# Varying a nanobody against the bacterial Killer protein

Target, Killer protein: MIKSLKHKGLEEFFNSGSTRGIQAAHANKLRMQLAALDTATVIEDMNIPGYRLHPLKGDRKGLWSITVNGNWRVTFEFTDGNVYIVNYEDYH

Starting nanobody, numbered sequentially along its chain: QLQLVESGGGLVQAGGSMRLSCAASGSIFVSLMGWHRQAPGKQRELVAAIFDTETKYDDSVKGRFTISRDNTKNTVYLQMNSLKVEDTAVYYCARLKVLTFRAAYWGQGTQVTVSS

The two are predicted to dock like this:
Amino acid sequence: MIKSLKHKGLEEFFNSGSTRGIQAAHANKLRMQLAALDTATVIEDMNIPGYRLHPLKGDRKGLWSITVNGNWRVTFEFTDGNVYIVNYEDYH
Amino acid sequence: QLQLVESGGGLVQAGGSMRLSCAASGSIFVSLMGWHRQAPGKQRELVAAIFDTETKYDDSVKGRFTISRDNTKNTVYLQMNSLKVEDTAVYYCARLKVLTFRAAYWGQGTQVTVSS
């Protein structure tokens, strides 16, 4: 279950469906990714074709990453069936 | 904590209609929602599911039952028409996993009894 989001535009989208704080072209993919995150009970539930699920390393150790589109990622912490600090970022 | 509360169940004569409601304690905008039912001595079975505007129905209820949602009220509905004795069951609202349609969260259930 999603317990917290870091990105304010993504949080607004999660709670209301407003796309004003995200790229509108990503809305369908983000809705599906958030639905998956909100119901995941183990991290392997996020191992969905096309998501490219992988752990982050170094200073970002403890976070997971999935691909939205292009360079865009959703990152999150997964602990005991809950999802924290969900972020939406352009990765370079 | 997310809570799902079903209402609208009860006793109805065969051929009648009934609407079930499922109120969620939080946003259901990104949620795959569904109704399951469990008849006495049977396994819990998916009746209908909705994601955004896309719907799916079990063959036994197709054309008779309609699932809908109101995101502003965080509520899912099941309109049941042309009810049969075989529709007698406890009806459960659930938040479903997107790929498997298995329930991640259940409501407490509401009894529907169809008399002949």
């Amino acid at each position: 279950m999603i317990k917290s989001l870091k990105h304010k535009g993504l949080e607004e989208f999660f709670n209301s469906g407003s796309t004003r704080g995200i790229q509108a072209a990503h809305a369908n993919k983000l809705r599906m990714q958030l639905a998956a995150l909100d119901t995941a009970t183990v991290i392997e539930d996020m191992n969905i074709p096309g998501y490219r699920l992988h752990p982050l390393k170094g200073d970002r150790k403890g976070l997971w990453s999935i691909t939205v589109n292009g360079n865009w990622r959703v990152t999150f912490e997964f602990t005991d069936g809950n999802v924290y600090i969900v972020n939406y970022e352009d990765y370079h | 904590q997310l809570q799902l509360v079903e209402s609208g169940g009860g006793l109805v004569q065969a051929g009648g209609s009934m609407r079930l409601s499922c109120a969620a304690s939080g946003s259901i905008f990104v949620s795959l929602m569904g109704w399951h039912r469990q008849a006495p001595g049977k396994q819990r079975e998916l009746v209908a599911a909705i994601f955004d505007t896309e719907t799916k129905y079990d063959d036994s209820v197709k054309g008779r039952f309609t699932i809908s949602r109101d995101n502003t009220k965080n509520t899912v509905y099941l309109q049941m028409n042309s009810l049969k004795v075989e529709d007698t069951a406890v009806y459960y609202c659930a938040r479903l996993k997107v790929l498997t349609f298995r329930a991640a969260y259940w409501g407490q259930g509401t009894q529907v009894t169809v008399s002949s």

Every structure and outcome here is a computed prediction, and none has been measured in an experiment.

## CDR1 and the target's F13 to G17 stretch

The first round makes the substitution F29Y in CDR1. The phenylalanine rests against target F13, G17 and R31, and its backbone hydrogen-bonds to R31. Would you keep the variant or drop it?

Prediction: Keep it; modelled binding improves, and it becomes the incumbent, the best design so far. The tyrosine touches target F13, S16 and G17 and hydrogen-bonds to R31. Reaching S16 may help, though contacts elsewhere also change.

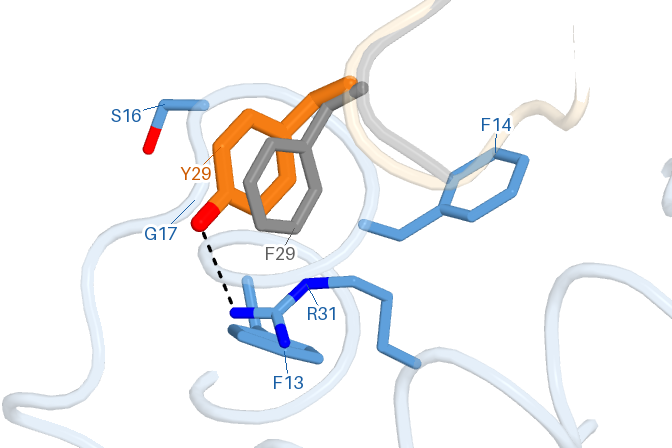
F29Y, with the old side chain gray, the new one orange, and target F13, F14, S16, G17 and R31 blue. In every panel, a dashed line is a polar contact in that particular model; the text follows the consensus of the predictions, so the two can differ.

## CDR3 and the target's acidic residues

R95W replaces a CDR3 arginine that forms a salt bridge with target D38 and leans on T39. Does the variant gain or lose affinity relative to the incumbent?

Prediction: It loses affinity in the model. Tryptophan lies against both target residues, but has no charge to pair with D38, which probably explains the loss.

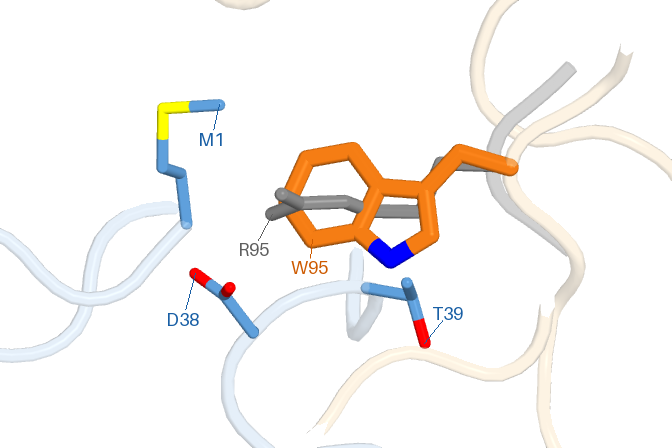
R95W with target M1, D38 and T39.

R95G puts glycine in place of that same salt-bridging arginine. Which bin does it belong in: stronger binder, weaker binder or no change?

Prediction: A much weaker binder, as computed. The variant cannot be placed reliably on the target. Glycine presumably gives up both the charge and the packing.

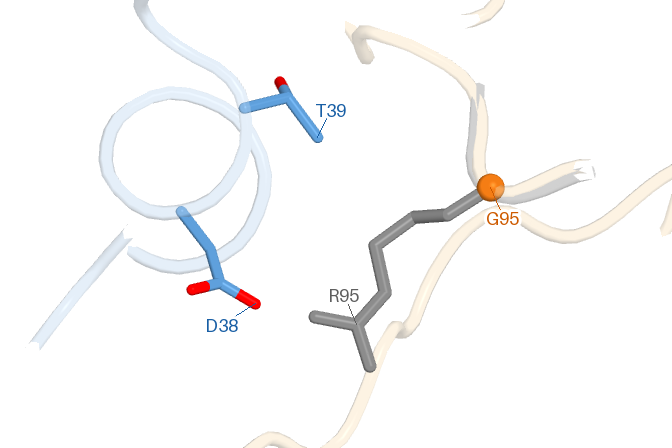
R95G laid onto the earlier design's pose, with target D38 and T39.

Further along CDR3, L99E swaps a leucine touching target I48 for glutamate. How does it stack up against the incumbent?

Prediction: Ahead on modelled binding, so L99E is carried forward. The glutamate only grazes target A36, D45 and I48, which does not explain the gain. The benefit may be indirect, since binder K97 picks up a hydrogen bond to the backbone of target T39.

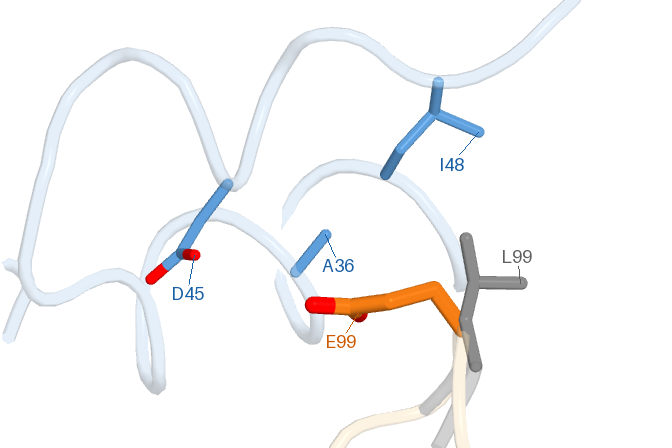
L99E with target A36, D45 and I48.

## Along the target helix from R31 to T39

V30L lengthens a CDR1 valine that sits against target F14, R31 and L34. Would the variant bind better or worse than the incumbent?

Prediction: Far worse, according to the model, which finds no dependable pose. Both side chains are hydrophobic, so the likely problem is leucine's size or shape in a snug space.

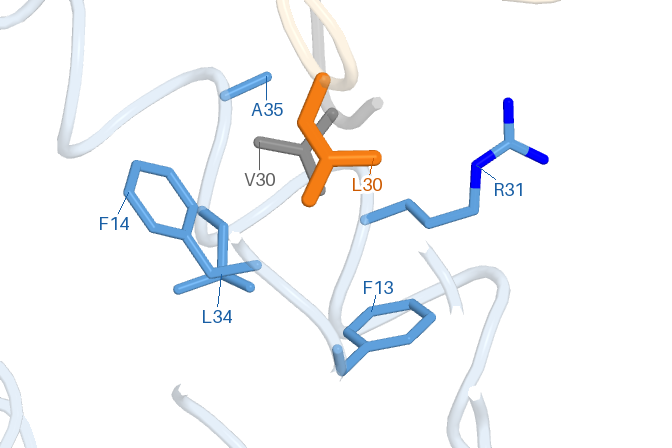
V30L among target F13, F14, R31, L34 and A35.

R95K exchanges one positive side chain for another in CDR3, where the arginine pairs with target D38 and contacts T39. Would you keep it or drop it?

Prediction: Keep it; computed binding improves greatly, and R95K joins F29Y/L99E in the incumbent. Lysine makes the same salt bridge and also touches target T39. Its smaller charged tip may fit more comfortably, but the contacts do not account for so large a gain.

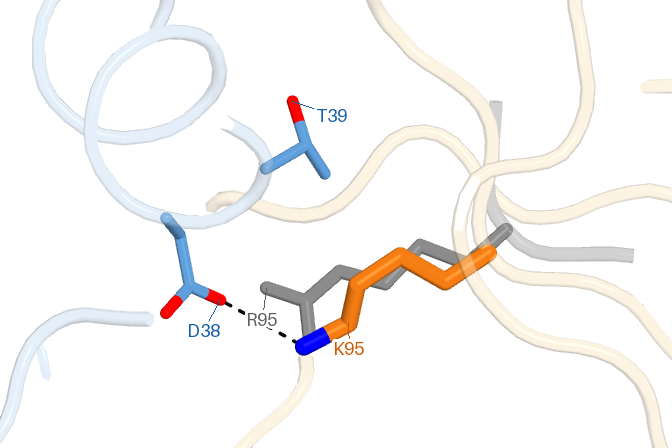
R95K beside target D38 and T39.

## CDR1 beside target F14 and N15

S27M replaces a serine that hydrogen-bonds to the backbone of target F14 and lies against N15. Is affinity gained or lost?

Prediction: A large loss of affinity is expected. Methionine merely brushes target N15, and the hydrogen bond is gone. A short polar side chain seems better suited to such a close approach to the backbone.

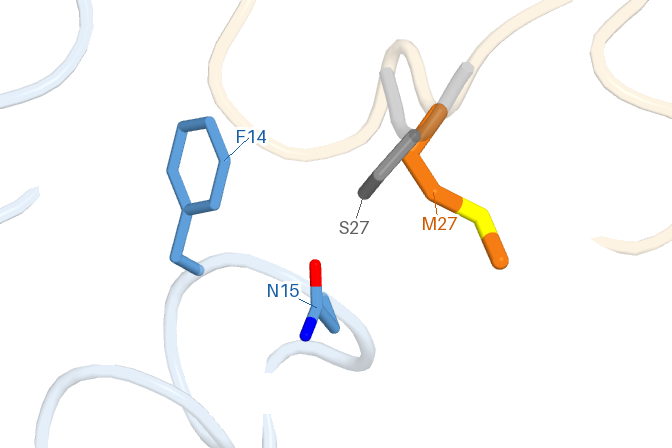
S27M beside target F14 and N15.

## CDR2 and CDR3 around the target helix

V98A trims a CDR3 valine that covers target M32, A35 and A36. Is this a stronger binder, a weaker binder or no change?

Prediction: A far weaker binder in the model. Alanine holds no lasting contact with the target, suggesting that this hydrophobic patch needs the reach of valine's two methyl groups.

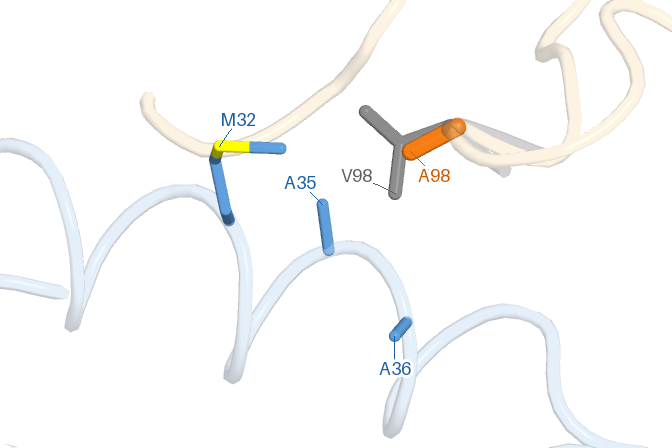
V98A with target M32, A35 and A36.

In CDR2, D52G replaces an aspartate that lies against target R31 and forms a salt bridge with it. How does the variant compare with the incumbent?

Prediction: Behind it on computed binding. Glycine hardly reaches target R31, and the missing charge pair is the likely cost.

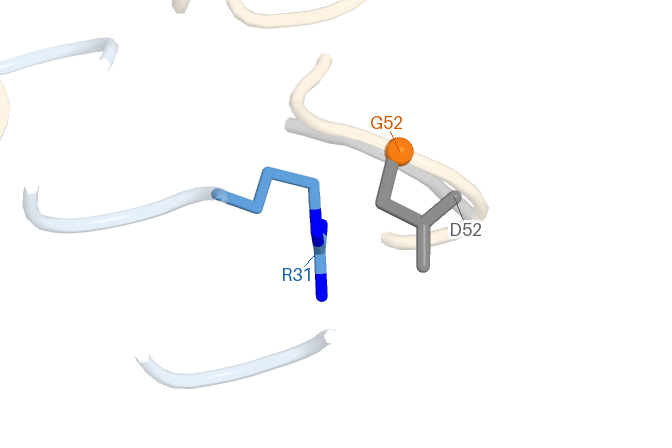
D52G beside target R31.

E99G puts glycine in place of the CDR3 glutamate, which in the current incumbent rests on target I48. Would it bind better or worse?

Prediction: Worse binding is expected. Glycine makes no persistent target contact, binder K97 loses its hydrogen bond to target T39, and binder V98 leaves target A36. The glutamate may help hold its loop in position.

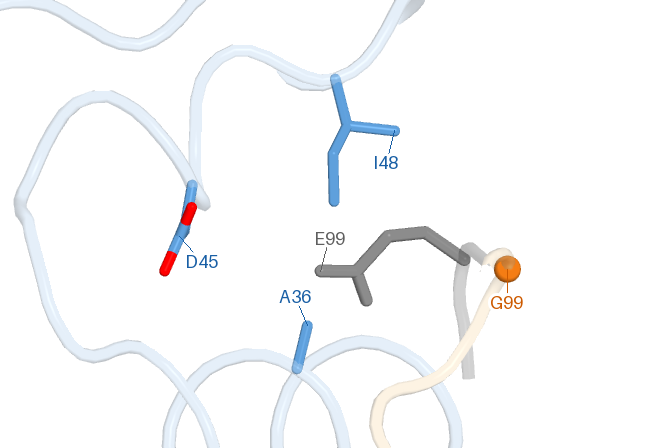
E99G with target A36, D45 and I48.

## The base of CDR3

Y105F removes the hydroxyl from a binder tyrosine that lies against target M1. Would you keep this substitution or drop it?

Prediction: Either way; modelled binding is about the same, and the incumbent stays. Phenylalanine still meets target M1, so the ring appears sufficient.

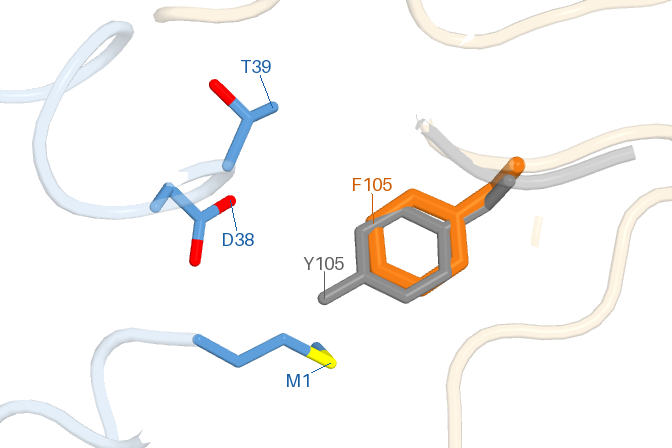
Y105F with target M1, D38 and T39.

K95H puts histidine where the binder's lysine pairs with target D38 and touches T39. Does affinity rise or fall?

Prediction: Computed affinity falls. Histidine keeps the contact with target T39 but not the salt bridge, and binder Y105 parts from target M1. Being shorter and mostly neutral, histidine is probably a poor partner for aspartate.

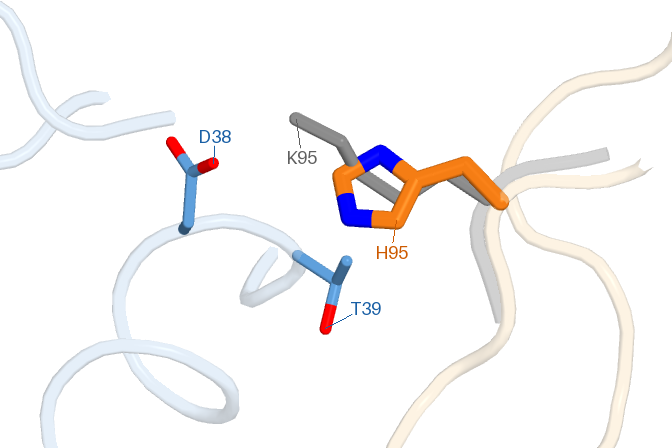
K95H beside target D38 and T39.

## The aromatic ring in CDR2

F51E replaces a binder phenylalanine spread across target R31, M32 and A35. Where would you sort it: stronger, weaker or unchanged?

Prediction: Much weaker modelled binding. Glutamate only skims target M32, and binder D52 loses its packing against target R31. Despite that nearby positive charge, this surface seems to call for a hydrophobic partner.

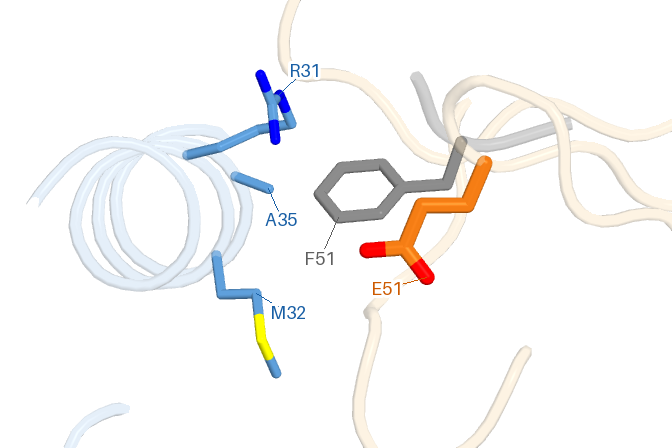
F51E with target R31, M32 and A35.

F51W offers the same three target residues a larger ring system. How does it measure up to the incumbent?

Prediction: It trails in expected binding. Tryptophan touches target R31 and M32 but misses A35, while binder V98 loses target M32. The extra bulk may disturb how the two binder residues share this patch.

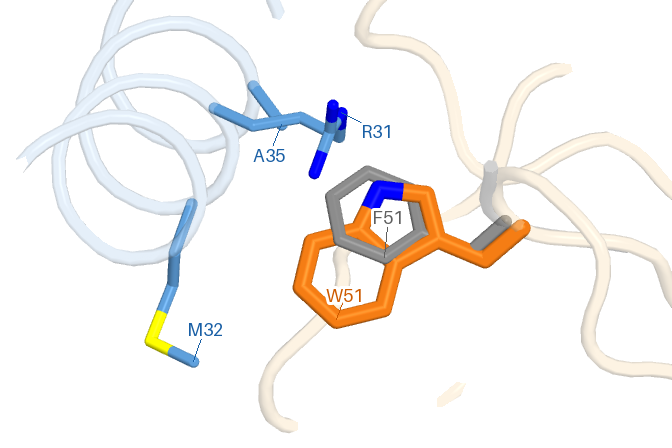
F51W with target R31, M32 and A35.

## The charged side chains of CDR3

K95A substitutes alanine for the lysine that meets target D38 and T39. Would the variant bind better or worse than the incumbent?

Prediction: Far worse, as modelled. Alanine has no stable target contact, the pose shifts, and CDR1 loses contacts with target F14, N15 and S16. The lysine may therefore help position the whole nanobody.

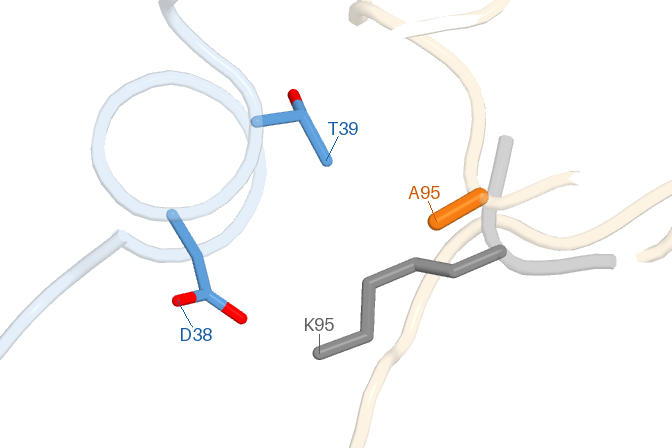
K95A beside target D38 and T39.

K97S changes a binder lysine that forms a salt bridge with target D45 and hydrogen-bonds to the T39 backbone. Keep it or drop it?

Prediction: Drop it; computed binding suffers badly. Serine makes only glancing contact with target T39. It is uncharged and probably too short to replace either interaction.

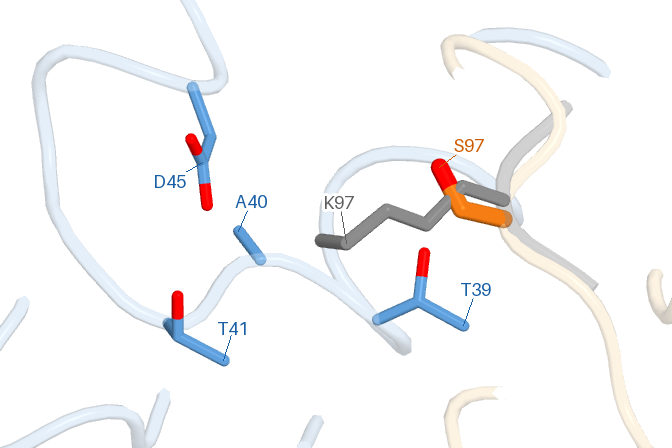
K97S with target T39, A40, T41 and D45.

E99R reverses the charge of the binder glutamate resting on target I48. Does this variant gain or lose affinity?

Prediction: It is expected to lose affinity. Arginine still touches target I48, but binder V98 loses target A35, and binder K97 again loses its bond to the target T39 backbone. Of the four residues tried at binder position 99, only glutamate comes with that bond, which hints at an effect on its neighbours.

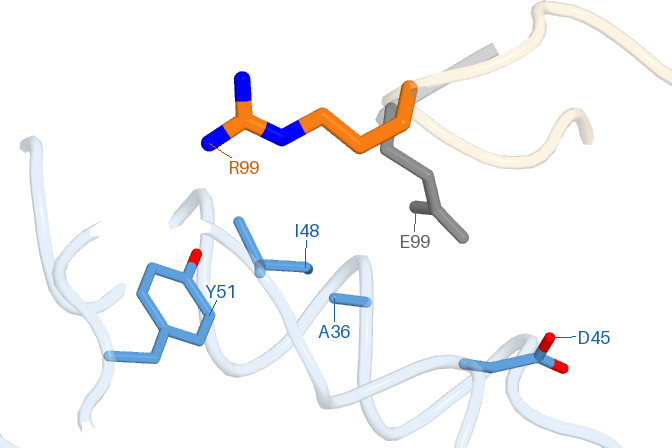
E99R with target A36, D45, I48 and Y51.

## CDR1 over target N15 to G17

Y29V puts valine in place of the binder tyrosine, which now lies along target N15, S16 and G17. Stronger binder, weaker binder or no change?

Prediction: Essentially no change in modelled binding, so the tyrosine stays. Valine keeps target N15 and S16, suggesting that a ring is not required. Both side chains reach S16, which the starting phenylalanine does not.

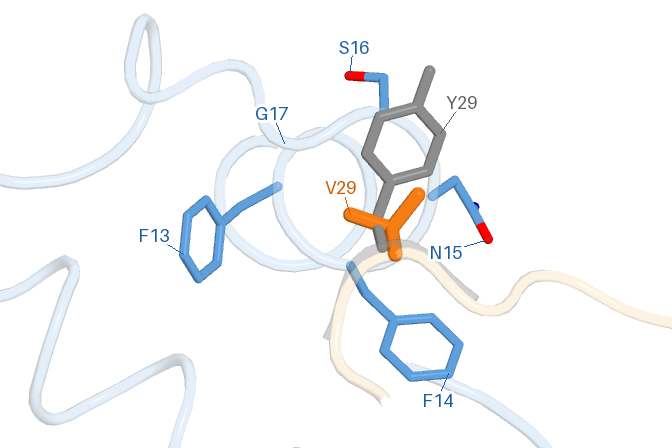
Y29V with target F13, F14, N15, S16 and G17.

## The whole interface

The best design overall is F29Y/R95K/L99E, predicted to bind far better than the starting nanobody.

Its sequence: QLQLVESGGGLVQAGGSMRLSCAASGSIYVSLMGWHRQAPGKQRELVAAIFDTETKYDDSVKGRFTISRDNTKNTVYLQMNSLKVEDTAVYYCAKLKVETFRAAYWGQGTQVTVSS

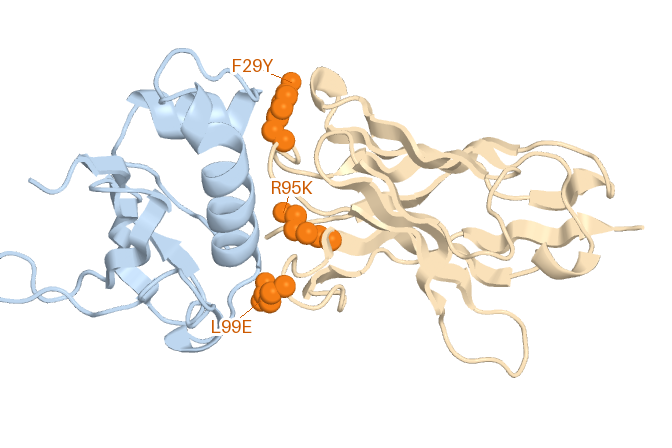
The final complex, with the target pale blue, the binder pale orange, and side chains that differ from the start as orange spheres.

What does this target want? The predictions favor closely fitted hydrophobic side chains against its R31 to A36 helical face, supplied by binder V30, F51 and V98. Enlarging the first two, shrinking the third or putting an acid at position 51 is disfavored.

Around that core, they favor matched charges: binder K95 with target D38, binder K97 with target D45, and binder D52 with target R31. At binder position 95, lysine ranks well above arginine, and every uncharged replacement tried at these three positions ranks lower than the residue it replaces.

At the binder's edges, the predictions favor a small hydrogen-bonding serine at 27 over methionine, and glutamate at 99 over leucine, glycine or arginine. There is more freedom at 29, where tyrosine and valine fare alike, and at 105, where either tyrosine or phenylalanine serves.